Mutating a nanobody against toxin RelG

The target was toxin RelG from Aminivibrio.

Target sequence: MSPTYSVSIKKDAVKAIAAFDRTYQRRIAEVLRTLASDPRPRGCAPLKGIPDTWRVRVGDIRIVYEINDSVLLVHVVRIAHRRDVCRKL

Starting nanobody, numbered sequentially along the chain: EVQLVESGGGLVQAGGSLGLSCSASGLDFLLLTMGWYRQAPGKQREFVARIDPAGDTDYADTVKGRFTISRDNAKNTVYLQMNSLKPEDTAVYYCSSLDLYGDRYWGQGTLVTVSS

All structures and binding effects described here were predicted by computation, and none was measured in the laboratory.

The first variant combined Leu30Trp in the binder's CDR1 with Asp56Trp in CDR2. Leu30 had rested against the target's Val7 and Leu32, and Asp56 had formed a salt bridge with the target's Lys11. According to the prediction, this variant bound far worse than the starting design, which remained the template. It could not be placed reliably on the target. Crowding at position 30 and loss of the charge pair were both plausible causes.

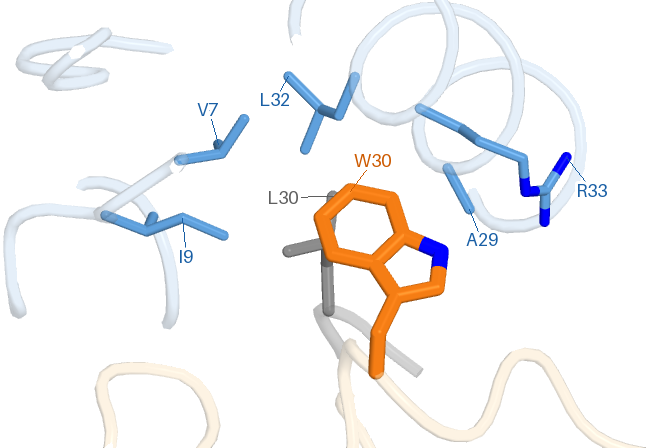
Leu30Trp near target Val7, Ile9, Ala29, Leu32 and Arg33, with the old side chain gray, the new one orange and target residues blue. Each close-up shows one of several predicted models, with close polar atoms joined by dashes; the text goes by what most predictions agree on, which may be fewer bonds.

Pro53Met replaced a CDR2 proline that lay against the target's Val14. Predicted binding deteriorated sharply, and no dependable model of the complex emerged. Methionine is also hydrophobic, but it is longer and lacks the ring that restrains the backbone, so it may have disturbed either the local fit or the shape of the loop.

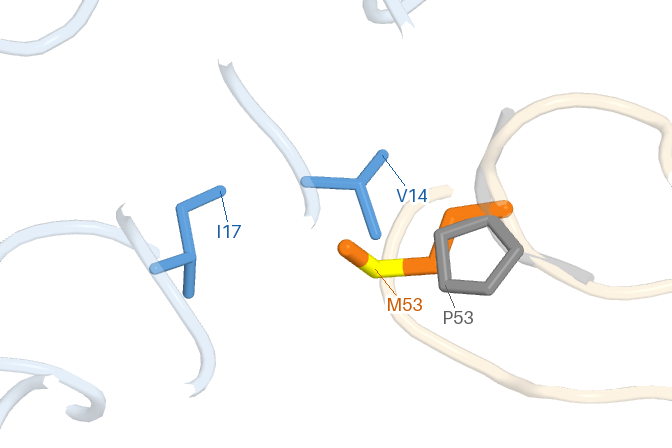
Pro53Met with target Val14 and Ile17.

Pro53Tyr put an aromatic ring at the same position, again in place of the proline touching target Val14. With the template as the baseline, it greatly lowered predicted affinity, and the binder's placement was again uncertain. Since a flexible chain and a flat ring had fared alike, the site seemed to need proline's compactness, its rigidity or both.

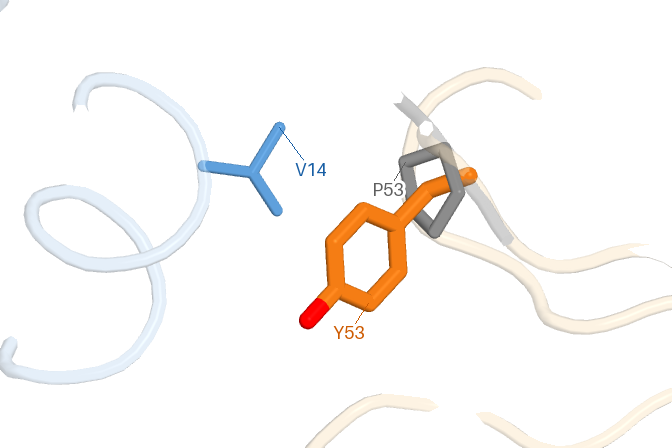
Pro53Tyr with target Val14.

Leu30Trp was then made alone, changing the side chain that met the target's Val7 and Leu32. The variant was predicted to bind far worse than the template and had no well-defined position on the target. The indole was probably too large for this aliphatic patch. This mutation was enough to account for the first result, leaving the effect of Asp56Trp unknown.

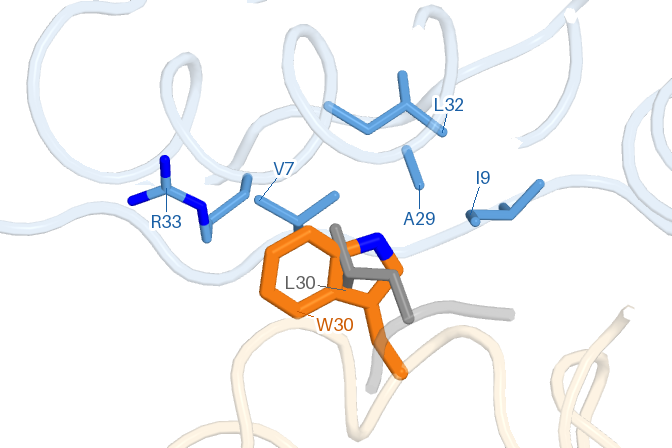
Leu30Trp with target Val7, Ile9, Ala29, Leu32 and Arg33.

Leu30Val and Pro53Ile together put beta-branched side chains where leucine had touched target Val7 and Leu32 and proline had touched target Val14. Computed binding deteriorated severely, with no trustworthy arrangement of the two proteins. Valine may have been too short to fill the leucine's place, but the earlier replacements of Pro53 had been just as costly unaided, so the blame could not be assigned.

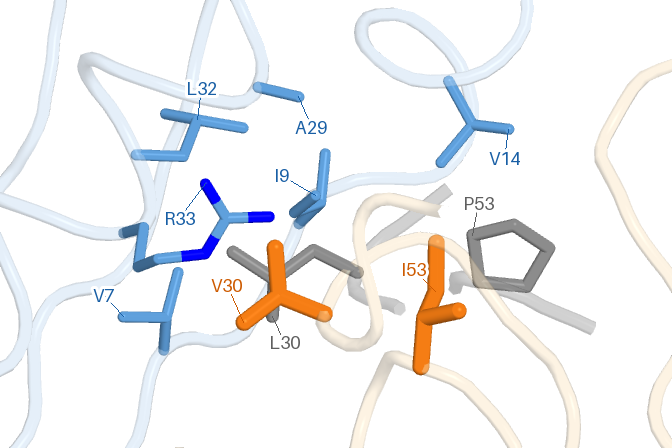
Leu30Val and Pro53Ile with target Val7, Ile9, Val14, Ala29, Leu32 and Arg33.

Thr57Ile changed a CDR2 residue that had no persistent contact with the target. Relative to the template, it raised predicted affinity, and the variant became the new template. Ile57 made no lasting contact either, so the interface did not explain the gain. An indirect effect on the neighboring CDR2 residues was conceivable.

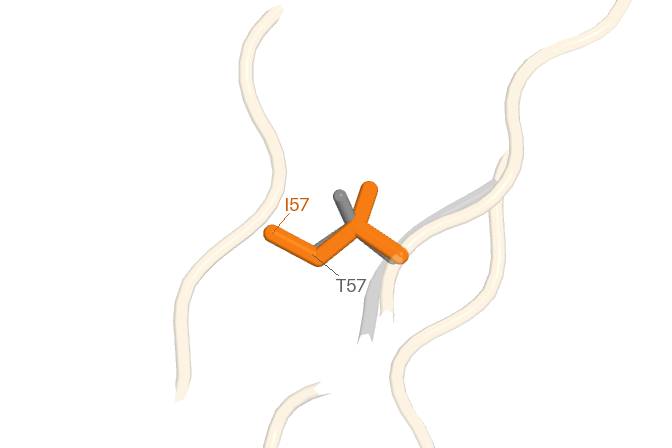
Thr57Ile, with no target residue close enough to be drawn.

The next variant paired Asp28Met in CDR1 with Asp103Glu in CDR3. Asp28 had only grazed the target's Arg26 and Ala29, while Asp103 had formed a salt bridge with the target's Arg22. The prediction had this variant binding better than the template, and both mutations were carried forward. Met28 lay along target Gln25 and Arg26, whereas Glu103 gave up the bridge and only brushed Arg22. Elsewhere, the binder's Leu27 gained contact with target Glu30, and its Tyr101 gained a hydrogen bond to the backbone of target Phe20. Methionine may have suited the nonpolar stems of glutamine and arginine, although this variant could not separate the two mutations.

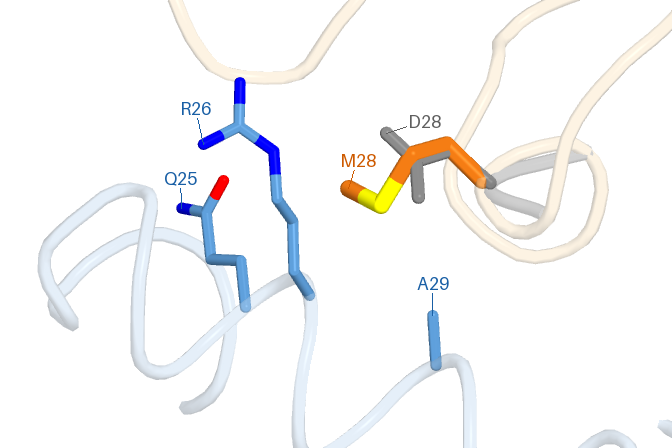
Asp28Met with target Gln25, Arg26 and Ala29.

Leu30Ile exchanged the leucine against target Val7 and Leu32 for its isomer. Modelled binding deteriorated, and the template was kept. Ile30 retained those neighbors and also reached target Ile9 and Ala29, while the binder's Tyr101 lost its contact with target Asp21. Touching more residues evidently did not mean fitting better. Branching nearer the backbone may have shifted how the binder sat, which suggested that shape mattered here as well as size.

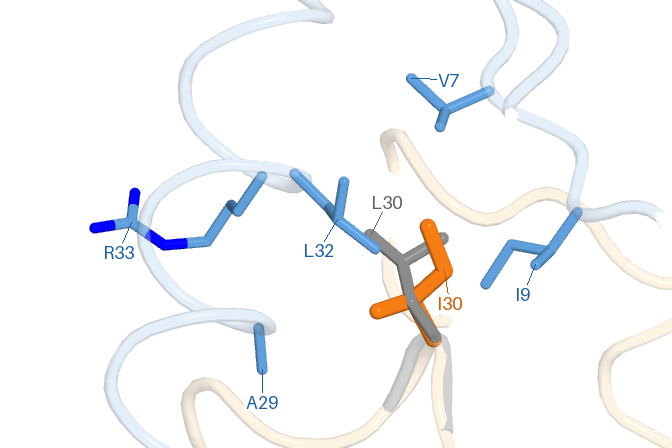
Leu30Ile with target Val7, Ile9, Ala29, Leu32 and Arg33.

Met28Asp was then combined with Leu30Ile, replacing the methionine along target Gln25 and Arg26 and the leucine against target Val7 and Leu32. Taking the template as the baseline, the pair lowered computed affinity and was not kept. Asp28 touched only target Ala29, Ile30 made the same contacts as in the single mutant, and the binder's Leu27 lost target Glu30. That last change hinted that Met28 helped seat its neighbor, but Leu30Ile had been unfavorable by itself, so the aspartate's share was unclear.

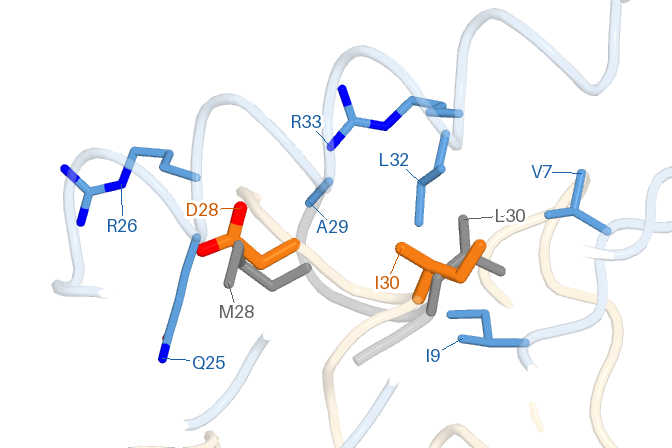
Leu30Ile and Met28Asp with target Val7, Ile9, Gln25, Arg26, Ala29, Leu32 and Arg33.

Glu103Asp restored the original CDR3 residue in place of a glutamate that only skimmed target Arg22. According to the prediction, the variant bound about as well as the template, so Glu103 stayed. Asp103 re-formed the salt bridge with Arg22 to no evident benefit, perhaps because such pairs must repay the cost of shedding water. With the two acids interchangeable, the earlier gain from the double mutation most likely belonged to Met28.

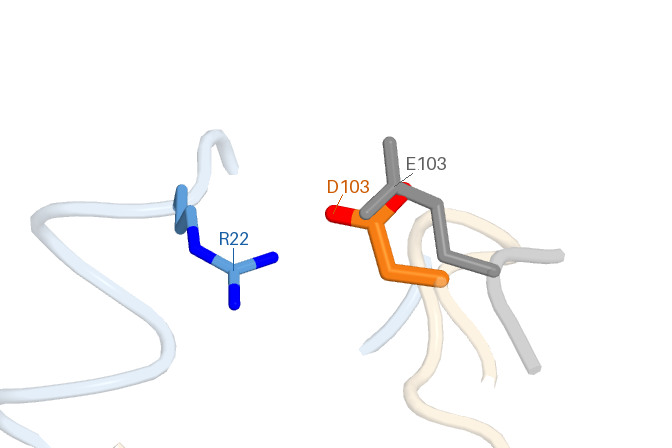
Glu103Asp with target Arg22.

Tyr101Arg replaced a CDR3 tyrosine that hydrogen-bonded to the backbone of target Phe20 and Arg22 and leaned on target Asp21, Arg22 and Gln25. Predicted binding deteriorated, and the mutation was dropped. Arg101 kept contact only with Arg22, bringing two positive charges close together, and the binder's Leu31 lost its contact with target Gln25. Repulsion was a likely cause, along with the loss of nonpolar surface against Gln25.

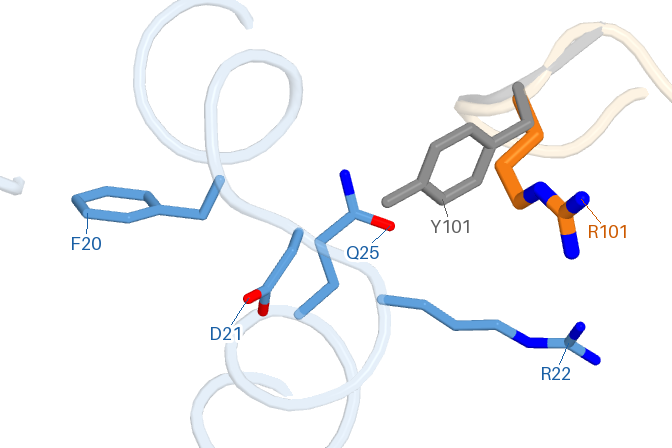
Tyr101Arg with target Phe20, Asp21, Arg22 and Gln25.

Leu30Phe placed a phenyl ring where leucine met the target's Val7 and Leu32. Against the template baseline, it lowered predicted affinity drastically, and the complex could not be modelled with confidence. Like tryptophan, phenylalanine was probably too broad and rigid for the site. Together with the isoleucine result, this pointed to a patch closely matched to leucine.

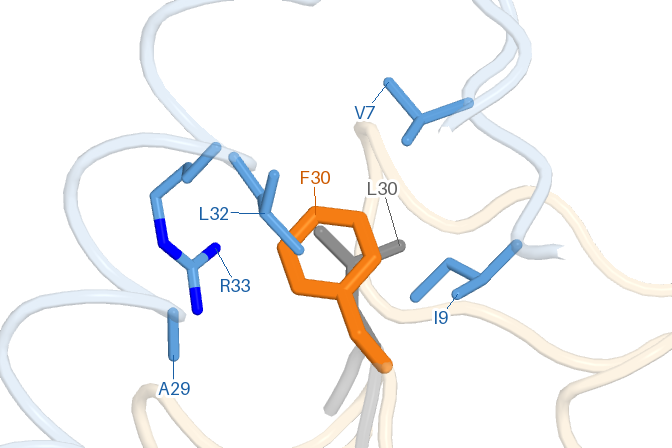
Leu30Phe with target Val7, Ile9, Ala29, Leu32 and Arg33.

Leu31Asn in CDR1 and Leu100Trp in CDR3 were introduced together. Leu31 had contacted target Ile17, Gln25 and Ala29, and Leu100 had contacted target Ile17, Ala18 and Gln25. The variant was predicted to bind far worse than the template, and no convincing binding mode was found. The two leucines had shared a largely nonpolar surface between two target helices. A polar amide there or an oversized ring could each have spoiled the fit, and neither was tested alone.

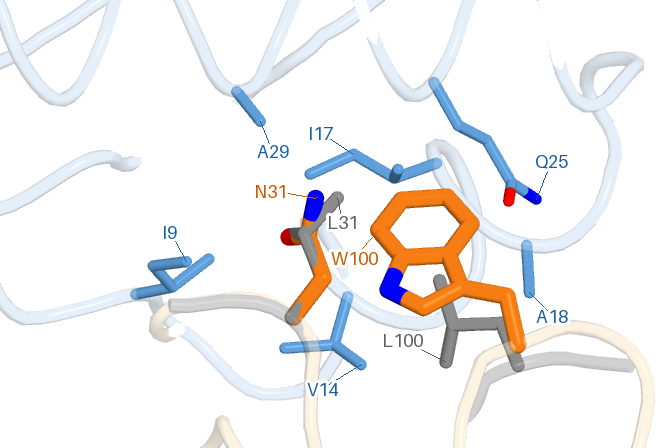
Leu100Trp and Leu31Asn laid onto the earlier design's pose, with target Ile9, Val14, Ile17, Ala18, Gln25 and Ala29.

Tyr101Leu removed the tyrosine's hydrogen bonds to the backbone of target Phe20 and Arg22, along with the ring that touched target Asp21, Arg22 and Gln25. Computed binding improved, and this variant became the template. Leu101 nestled against Arg22 and Gln25 without either hydrogen bond, so those bonds were dispensable. A compact, uncharged side chain apparently suited the stems of these residues. This also suggested that arginine's trouble here had been its charge or shape more than the missing bonds.

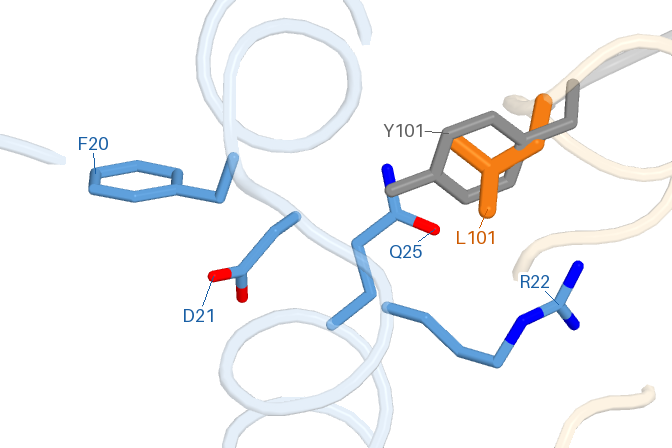
Tyr101Leu with target Phe20, Asp21, Arg22 and Gln25.

Met28Glu put an acid of similar length in place of the methionine along target Gln25 and Arg26. Compared with the template, it lowered predicted affinity, and Met28 was retained. Glu28 touched target Arg26 and Ala29 but left Gln25, and it formed no salt bridge despite the adjacent arginine. In keeping with the aspartate variants, the position seemed to reward nonpolar contact more than complementary charge.

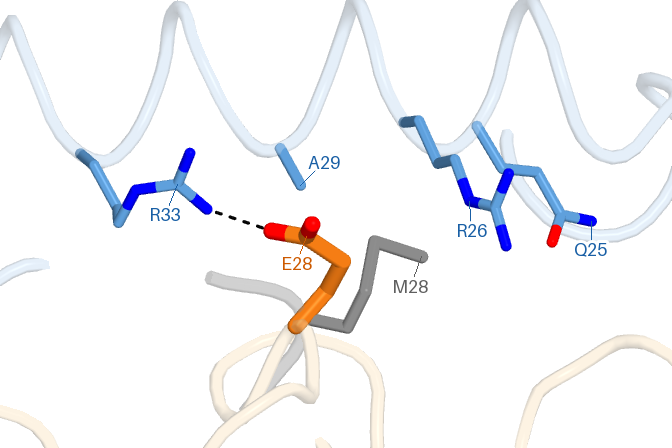
Met28Glu with target Gln25, Arg26, Ala29 and Arg33.

Leu27Val shortened a CDR1 side chain that rested on target Glu30 and Arg33. The prediction showed essentially no difference in binding from the template, which was left unchanged. Val27 kept the contact with Glu30 and lost the one with Arg33, which therefore seemed to contribute little.

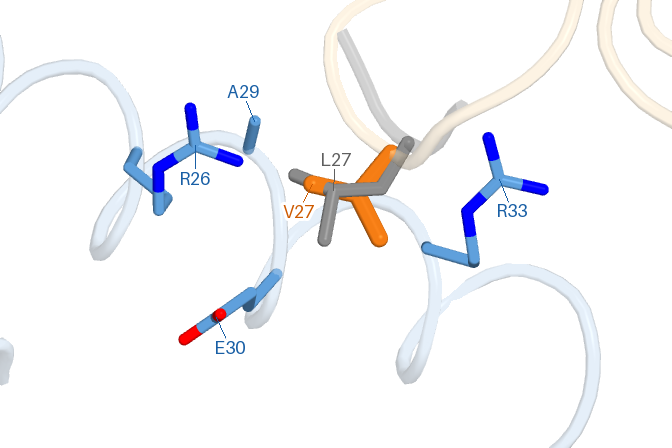
Leu27Val with target Arg26, Ala29, Glu30 and Arg33.

The best design overall was the template carrying Asp28Met, Thr57Ile, Tyr101Leu and Asp103Glu. It was predicted to bind far better than the starting nanobody, although confidence in its modelled interface was only moderate.

Final sequence: EVQLVESGGGLVQAGGSLGLSCSASGLMFLLLTMGWYRQAPGKQREFVARIDPAGDIDYADTVKGRFTISRDNAKNTVYLQMNSLKPEDTAVYYCSSLDLLGERYWGQGTLVTVSS

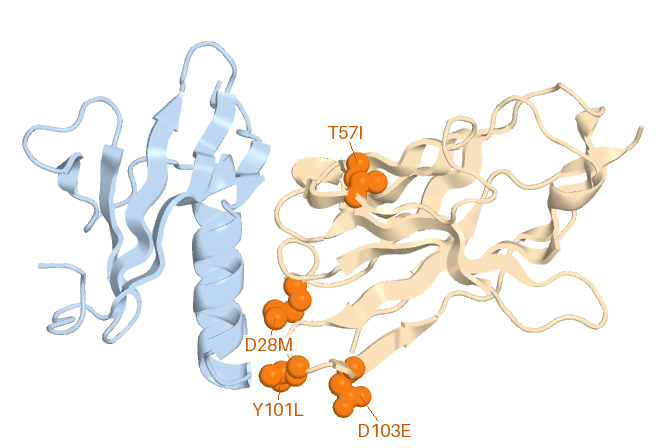
The whole final complex, with the target pale blue, the binder pale orange and the side chains that differ from the start shown as orange spheres.

Taken together, the predictions favored closely fitted, nonaromatic hydrophobic side chains against this mostly helical face of RelG. The binder's Leu30, against target Val7 and Leu32, and its Pro53, against target Val14, tolerated none of the replacements tried. Its Leu31 and Leu100, on the surface around target Ile17 and Gln25, also looked worth preserving, though they were changed only as a pair. Even beside the target's polar Arg22, Gln25 and Arg26, the preferred binder residues were nonpolar: methionine at 28 and leucine at 101. Isoleucine was favored at 57 for no visible reason, while 27 accepted leucine or valine and 103 accepted either acid.

The final model also had binder Ala54 and Asp56 touching and salt-bridging target Lys11, respectively, binder Asp99 paired with target Arg22, and framework Asn73 hydrogen-bonded to the backbone of target Val7, but none of these was tested in isolation. The predictions argued against aromatic or beta-branched residues at binder position 30, replacing Pro53, an acid at 28, and a positive charge at 101 next to the target's Arg22.